Designing an antibody Fv against the ACT domain-containing protein of Caloramator

Target, the Caloramator ACT domain-containing protein: MSKTLNVSLIPSIDPFIRIVSVLRKKGFDIESVDFKEIDSQKGSLKIKINENMNLGLYEAMLQVKKVVGVYEIKISEEEC

Starting Fv, with its heavy chain (HC) and light chain (LC) each numbered sequentially: VH: EVKLEESGGGLVQPGGSMKLSCAASGFNFSDYDMDWVRQSPEKGLEWVAEIQEEFFDYAIHYAESVKGRFTVSRDDSKSSVYLQMNSLRAEDTGIYYCSGIGGRYWGQGTLVTVSA VL: QVVLTQSPGIMSASPGEKVTITCSASSSVSFMYWFQQKPGTSPKLWIYSTSNLASGVPARFRGSGSGTSYSLTISRMEAEDAATYYCQQSFIYPATFGGGTKLEIK

Here is the predicted structure of the unmutated complex.
């Protein structure tokens, strides 16, 4: 079952790279990543994660919230 | 099984110092932030400090009420987090918990009493 | 800092009643956490990221809200639900807790 983090962040490569790096380092099963610049002040990052017992969306959110430049995180479930 | 065990609490006079320890087991300690949260009848639950994990360079954050008086530290080789408390005040009295993995696990707490 | 105001401070409910506990934030937050605590025990994570139930939490619990207004709802009160509930935000440092809501069974 895939679940999505919907991240609002500054429109810069730096927070995007750090998010993907920490999730990879922690062993999350990343299905897809979609990064868009919305305007000069806002970016949008969607990360689909295949959950397991120890590496769920909550654990991913805990990592992402610590990245400088992240303003908002929303969780959604999407069936593909 | 994840376990967190606090120790080092007791009675101390105002202006005194005390060091709390929290020993962790059952998870990869260096991969997780560790937090101190205290509880008193007057204030309920109050977040005190956080020391982040290695990826975030062990960044530290404090509640305003304890800045300059409390120091959080960790030793990943001992799977332990510490809270050095200086210049203690009566309002610091409470049960001190260590908490890990985003609040999923809490120790049993250690009582700190600051009283003349 | 973000001040979380819980309401009510204390309430009683009979078995089977719907219970709603609210948490109001002084500024907008991204998500809300809820903890359950029974006397003599440590807090337990109950609801994370506003609406997700922690492992082992009964389905009669529901979390909701956005922005500055969040709630925890029990569709039908049971005796085991008597506890103190705390809301928490940790997105904006310093992390802050609400003052707690003591829920009693009639």
């Amino acid at each position: 079952m895939s679940k999505t983090l919907n991240v609002s962040l500054i429109p810069s490569i730096d927070p995007f790279i750090r998010i993907v790096s920490v999730l990879r380092k922690k062993g999350f099963d990343i299905e897809s990543v979609d990064f868009k610049e919305i305007d000069s002040q806002k970016g949008s990052l969607k990360i689909k994660i295949n959950e397991n017992m120890n590496l769920g969306l909550y654990e991913a959110m805990l990592q992402v919230k610590k990245v400088v430049g992240v303003y908002e995180i929303k969780i959604s479930e999407e069936e593909c | 099984e994840v376990k967190l065990e606090e120790s080092g609490g007791g009675l101390v006079q105002p202006g005194g110092s005390m060091k709390l320890s929290c020993a962790a087991s059952g998870f990869n300690f260096s991969d997780y932030d560790m937090d101190w949260v205290r509880q008193s009848p007057e204030k309920g639950l109050e977040w005190v400090a956080e020391i982040q994990e290695e990826f975030f360079d062990y960044a530290i954050h404090y509640a305003e009420s304890v800045k300059g008086r409390f120091t959080v530290s960790r030793d990943d080789s001992k799977s332990s987090v510490y809270l050095q408390m200086n210049s203690l005040r009566a309002e610091d009295t409470g049960i001190y918990y260590c908490s890990g993995i985003g609040g999923r696990y809490w120790g049993q707490g250690t009582l700190v009493t600051v009283s003349a | 800092q973000v001040v979380l105001t819980q309401s009510p401070g204390i309430m009683s409910a009979s078995p089977g009643e719907k219970v709603t506990i609210t948490c109001s934030a002084s500024s907008s937050v991204s998500f809300m956490y809820w903890f359950q605590q029974k006397p003599g025990t440590s807090p337990k994570l109950w609801i994370y990221s506003t609406s997700n139930l922690a492992s082992g939490v009964p389905a009669r619990f529901r979390g909701s809200g956005s922005g500055t207004s969040y709630s925890l709802t029990i569709s039908r009160m049971e005796a085991e639900d008597a506890a103190t509930y705390y809301c928490q935000q940790s997105f904006i440092y310093p992390a802050t807790f609400g003052g707690g809501t003591k829920l009693e069974i009639k």

Every structure and every change in binding described here comes from a computer prediction, not a laboratory measurement.

What happens with HC E53D, which shortens a CDR-H2 glutamate that forms salt bridges with target K26 and K66? The result is a predicted gain, and this design becomes the baseline, the best so far, on which the next substitutions are made. HC D53 keeps both bridges, while HC D31 now rests against target K26 and HC F55 against target R18. The shorter acid may let the neighbouring loops settle closer without giving up the charge pairing.

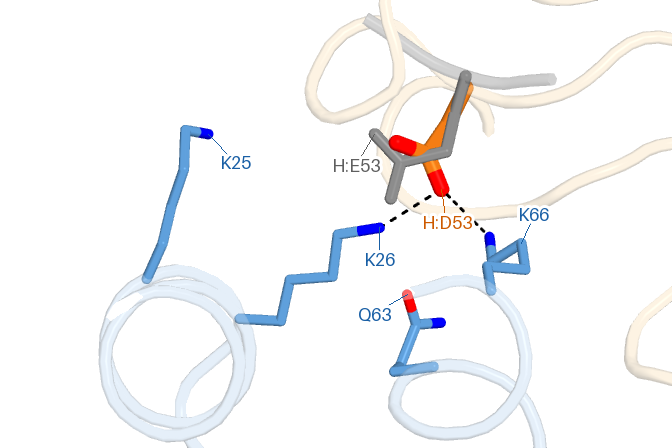
HC E53D near target K25, K26, Q63 and K66, with the old side chain in gray, the new one in orange and target residues in blue. Each close-up shows one of several predicted models, with close polar atoms joined by dashes; the text follows the consensus of the predictions, so the two can differ.

How does HC Q52R + HC F55A fare? In CDR-H2, Q52 lies against target K66, and F55 covers a helical patch of target R18, S21, V22 and K25. The modelled interaction gets much weaker, and the baseline stays. The binder can no longer be placed reliably on the target. Arginine may be repelled by the lysine, and alanine cannot cover what a ring does, but this design does not separate the two effects.

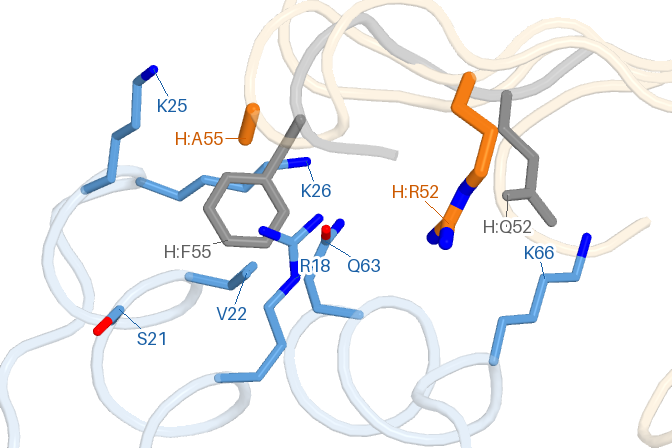
HC Q52R + HC F55A with target R18, S21, V22, K25 and K66.

What about HC F56R + LC F31Y? HC F56, in CDR-H2, contacts target V22, K66 and V67, while LC F31, in CDR-L1, contacts target M61. This is a far poorer predicted binder, with no dependable bound arrangement, and neither substitution is kept. A positive charge between two valines and a lysine seems more disruptive than an added hydroxyl, though the pair alone cannot establish that.

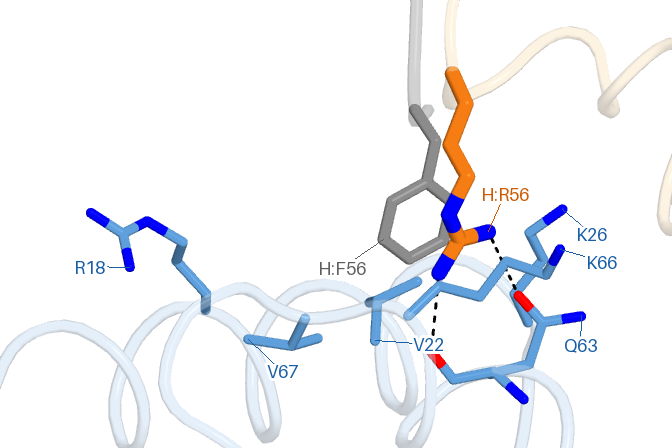
HC F56R with target V22, K26, K66 and V67.

Does HC R104K + LC Y48L change the picture? HC R104, in CDR-H3, lies against target Y58 and forms a salt bridge with target E59. LC Y48, a framework residue, touches target Y58 and I75. The modelled interaction gets stronger, and both substitutions join the baseline. HC K104 preserves the arginine's contacts, and LC L48 still meets Y58 but no longer reaches I75. Slimmer side chains may fit more easily around the target tyrosine, although neither can be credited alone.

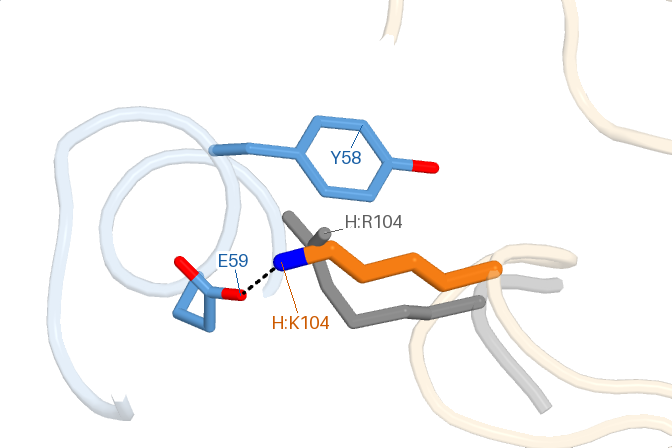
HC R104K with target Y58 and E59.

What comes of HC G103N, at a CDR-H3 glycine with no consistent target contact? It brings a predicted loss and is dropped. The asparagine finds no regular partner either, and a hydrogen bond from LC S30 to the backbone of target I73 disappears. Glycine permits backbone shapes that other residues adopt less easily, so the effect may pass through the shape of the loop.

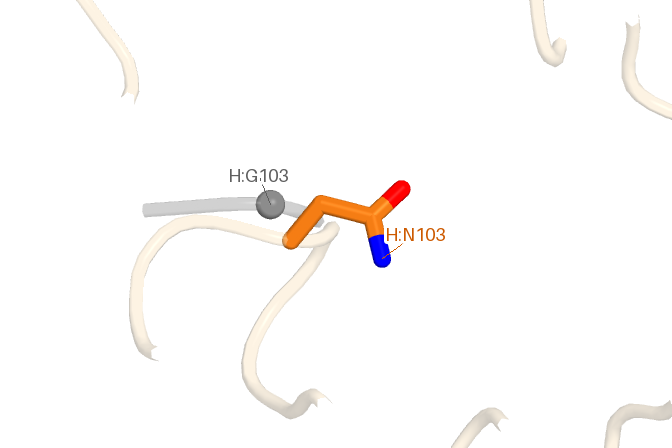
HC G103N, with no target residue near enough to be drawn.

What does LC F31Y do by itself, adding a hydroxyl to the ring that touches target M61? Predicted binding is about the same, so the baseline keeps phenylalanine. The tyrosine still meets M61, and LC S30 picks up a contact with target E72. Either ring appears to serve, which points to HC F56R as the likely source of the earlier pair's loss, although the baseline has since changed.

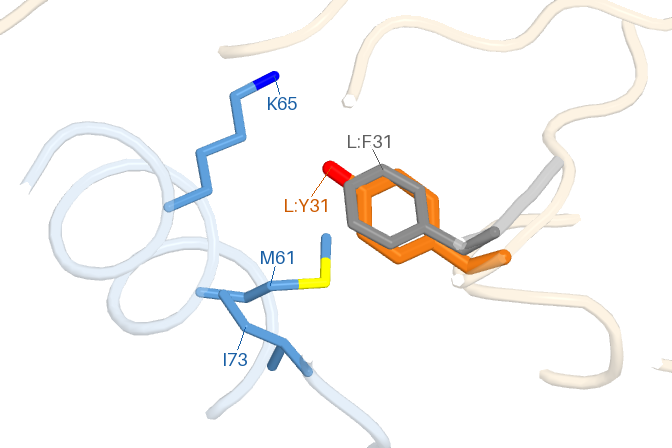
LC F31Y with target M61, K65 and I73.

How does the interface respond to LC F91L, where a CDR-L3 ring sits against target K65 and Y71? The design is a poorer predicted binder and is set aside. Leucine only grazes those residues, and LC S30 loses its hydrogen bond to target I73. Hydrophobic character alone seems insufficient here, probably because leucine lacks the ring's reach and broad face.

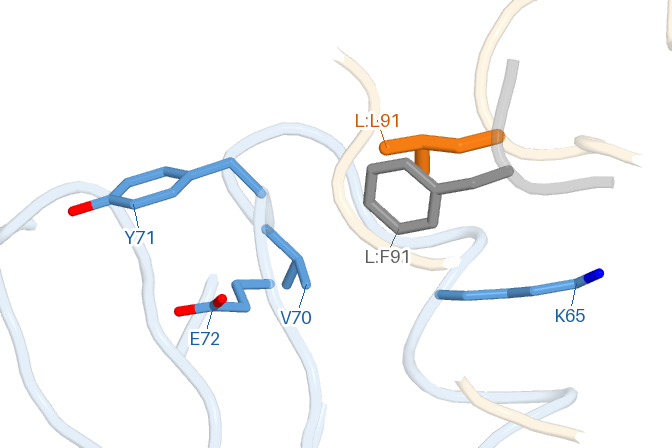
LC F91L with target K65, V70, Y71 and E72.

What follows from HC K104N, which replaces the lysine lying along target Y58 and pairing with target E59? The modelled interaction weakens, and lysine stays. Asparagine holds no lasting contact with the target. Arginine and lysine both provide a long stem for the tyrosine and a positive tip for the glutamate, so a short, neutral amide plausibly falls short on both counts.

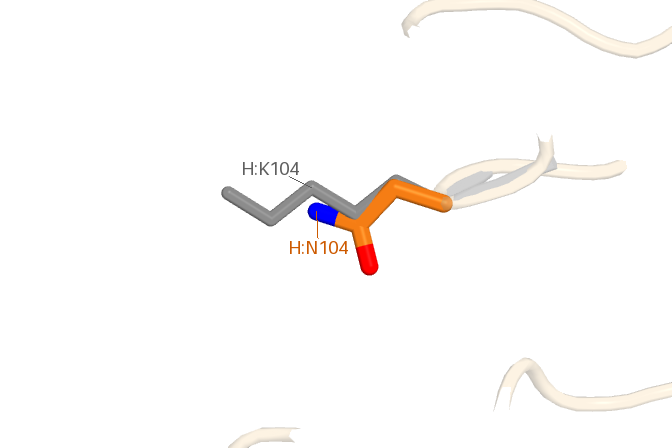
HC K104N, with the old binder laid onto the new pose and no target residue near enough to be drawn.

What is the effect of HC D33L, at a CDR-H1 aspartate that touches target K66 and forms a salt bridge with it? A large predicted loss follows, and the substitution is discarded. The binder's position becomes too uncertain to read contacts from. Leucine probably leaves the lysine's charge facing a nonpolar group where it previously had an acidic partner.

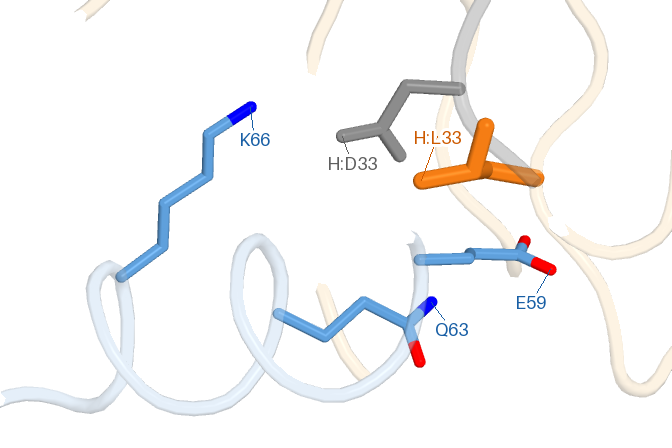
HC D33L with target E59, Q63 and K66.

Does LC N52S matter, at a CDR-L2 position with no regular target contact? Predicted binding is essentially unchanged, and the baseline stands. Serine does not engage the target either, suggesting that this position contributes little with either small polar residue.

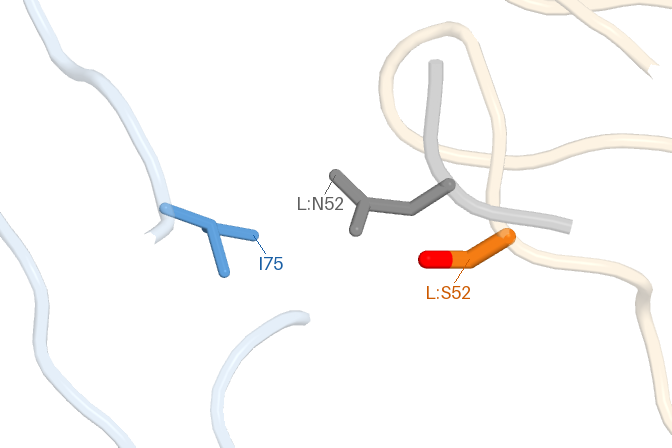
LC N52S with target I75.

What happens when LC F31Y + LC L48N alters both the ring on target M61 and the framework leucine on target Y58? The modelled interaction holds about level, and neither is carried forward. Both new residues keep those contacts. Tyrosine, leucine and asparagine at LC 48 all reach Y58, so this contact does not appear to demand one particular chemistry.

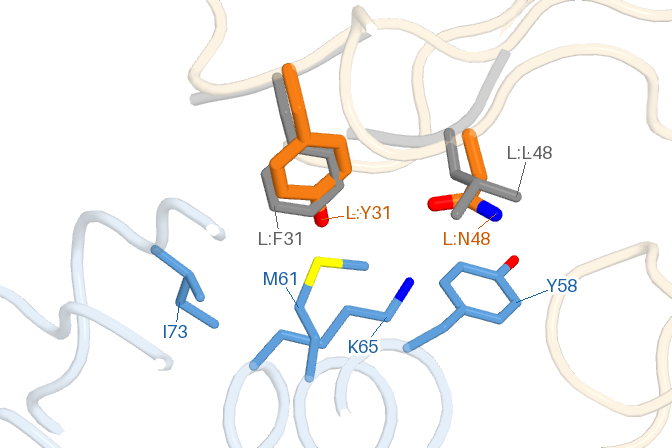
LC F31Y + LC L48N with target Y58, M61, K65 and I73.

How does HC F55N fare, putting a small amide in place of the ring spread over target R18, S21, V22 and K25? The predicted loss is large, and phenylalanine remains. The asparagine hydrogen-bonds to K25, has a backbone hydrogen bond with R18, and touches K25 and K26. However, the contacts with S21 and V22 are gone, and HC D31 no longer rests against target K26. Hydrogen bonds apparently cannot replace broad coverage of this helix. That also fits the earlier design containing HC F55A, without clearing HC Q52R.

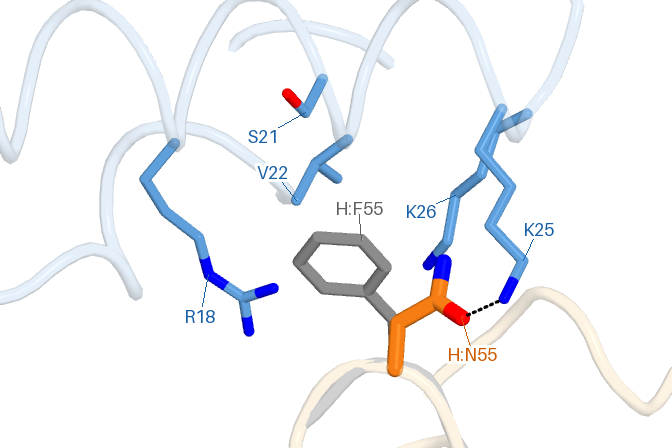
HC F55N with target R18, S21, V22, K25 and K26.

What about HC D31A + HC D53K? D31, in CDR-H1, touches target K26 and makes backbone hydrogen bonds with it and target Q63, while D53 bridges target K26 and K66. The design is a much poorer predicted binder and is not kept. No trustworthy pose emerges. A lysine placed between two target lysines probably turns attraction into repulsion, though the share due to HC D31A is unknown.

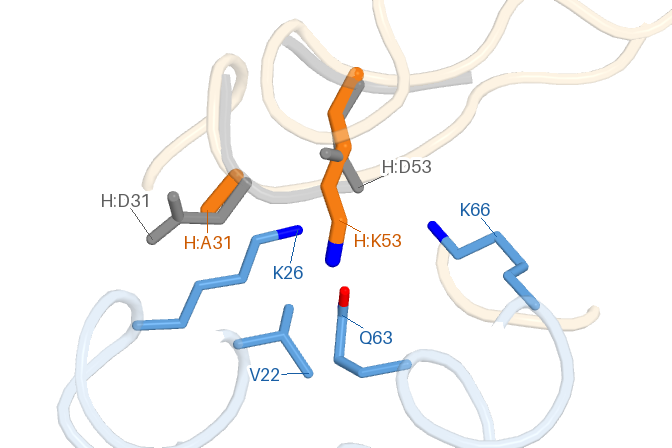
HC D31A + HC D53K, laid onto the earlier design's pose, with target V22, K26, Q63 and K66.

What does HC G103N + LC F31Y give, changing the glycine that stays clear of the target together with the ring on target M61? The modelled interaction gets weaker, leaving the baseline in place. LC Y31 keeps its contact, HC N103 has no stable partner, and the LC S30 hydrogen bond to target I73 is lost. This mirrors HC G103N alone, so the asparagine is the likely cause.

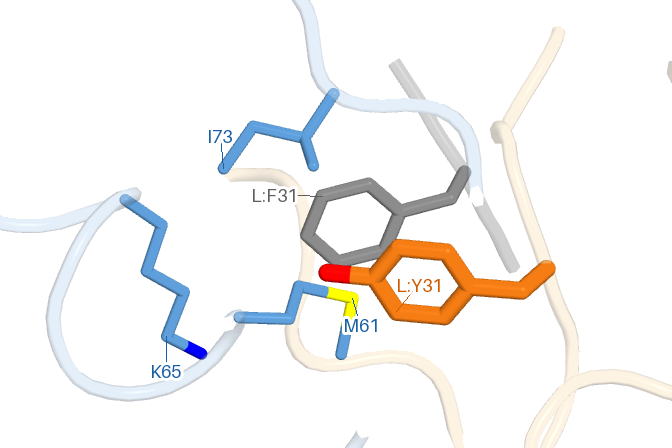
LC F31Y with target M61, K65 and I73.

What results from HC Y32W, at a CDR-H1 tyrosine that only brushes target N54, L55, E59 and Q63? The design is a better predicted binder and becomes the baseline. Tryptophan sits firmly against target L55, E59, L62 and Q63. Its larger ring system probably fills space that tyrosine leaves open, giving the two leucines a nonpolar surface to meet.

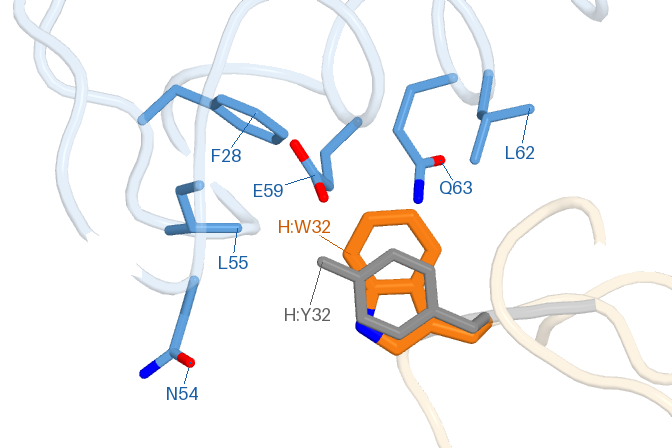
HC Y32W with target N54, L55, E59, L62 and Q63.

How does HC D33N + LC S30Y turn out? HC D33 forms its salt bridge with target K66, and LC S30, in CDR-L1, touches target E72 and hydrogen-bonds to the backbone of target I73. The pair produces a large predicted loss and is rejected. HC N33 still touches K66, but a hydrogen bond replaces the salt bridge. LC Y30 keeps the E72 contact without the bond to I73, and LC F91 also loses touch with I73. Losing the charge would be consistent with the HC D33L result, but the bulky tyrosine may contribute too.

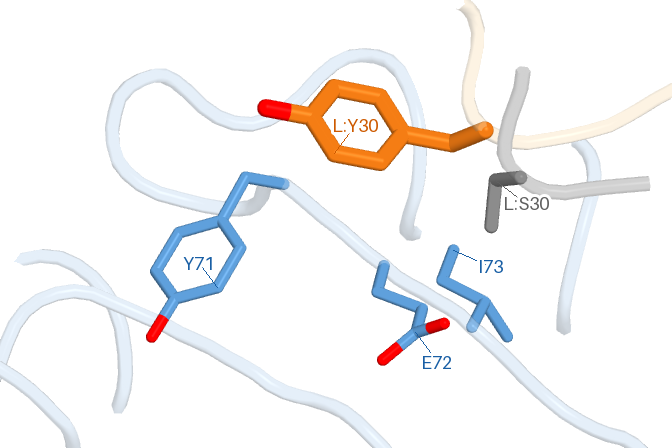
LC S30Y with target Y71, E72 and I73.

The best design overall carries HC Y32W + HC E53D + HC R104K + LC Y48L. It is a far better predicted binder than the starting Fv, and its interface is modelled with confidence.

Final sequence: VH: EVKLEESGGGLVQPGGSMKLSCAASGFNFSDWDMDWVRQSPEKGLEWVAEIQDEFFDYAIHYAESVKGRFTVSRDDSKSSVYLQMNSLRAEDTGIYYCSGIGGKYWGQGTLVTVSA VL: QVVLTQSPGIMSASPGEKVTITCSASSSVSFMYWFQQKPGTSPKLWILSTSNLASGVPARFRGSGSGTSYSLTISRMEAEDAATYYCQQSFIYPATFGGGTKLEIK

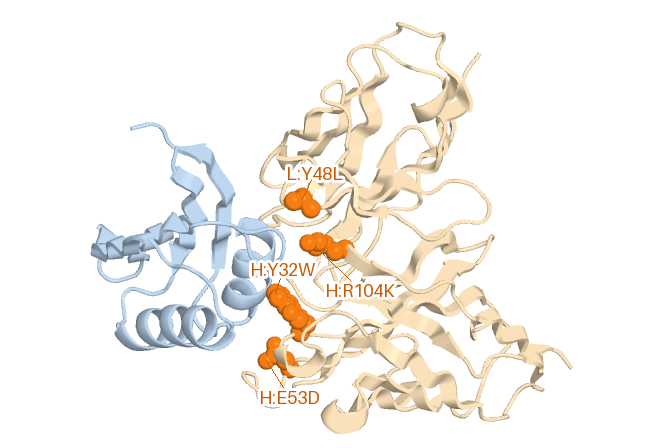
The whole final complex, with the target in pale blue, the binder in pale orange and the side chains that differ from the start as orange spheres.

Against this target, the predictions favor matched charges. Acids at HC 33 and HC 53 meet target K66, and HC 53 also pairs with target K26, with aspartate preferred there over glutamate. A long, positive side chain at HC 104 suits target Y58 and E59.

They also favor broad aromatic side chains around those charges: tryptophan at HC 32 on target L55 and L62, phenylalanines at HC 55 and probably HC 56 around target V22, and phenylalanine at LC 91 on target K65 and Y71. Glycine is preferred to asparagine at HC 103, and serine at LC 30 may be worth keeping for its hydrogen bond to target I73. There is more freedom at LC 31, LC 48 and LC 52, at least among the residues tried.

The predictions argue against removing or reversing the acids that face the target's lysines, and probably against adding positive charge nearby. They likewise disfavor shrinking the rings at HC 55 and LC 91, even when, as at HC 55, the smaller residue offers a new hydrogen bond.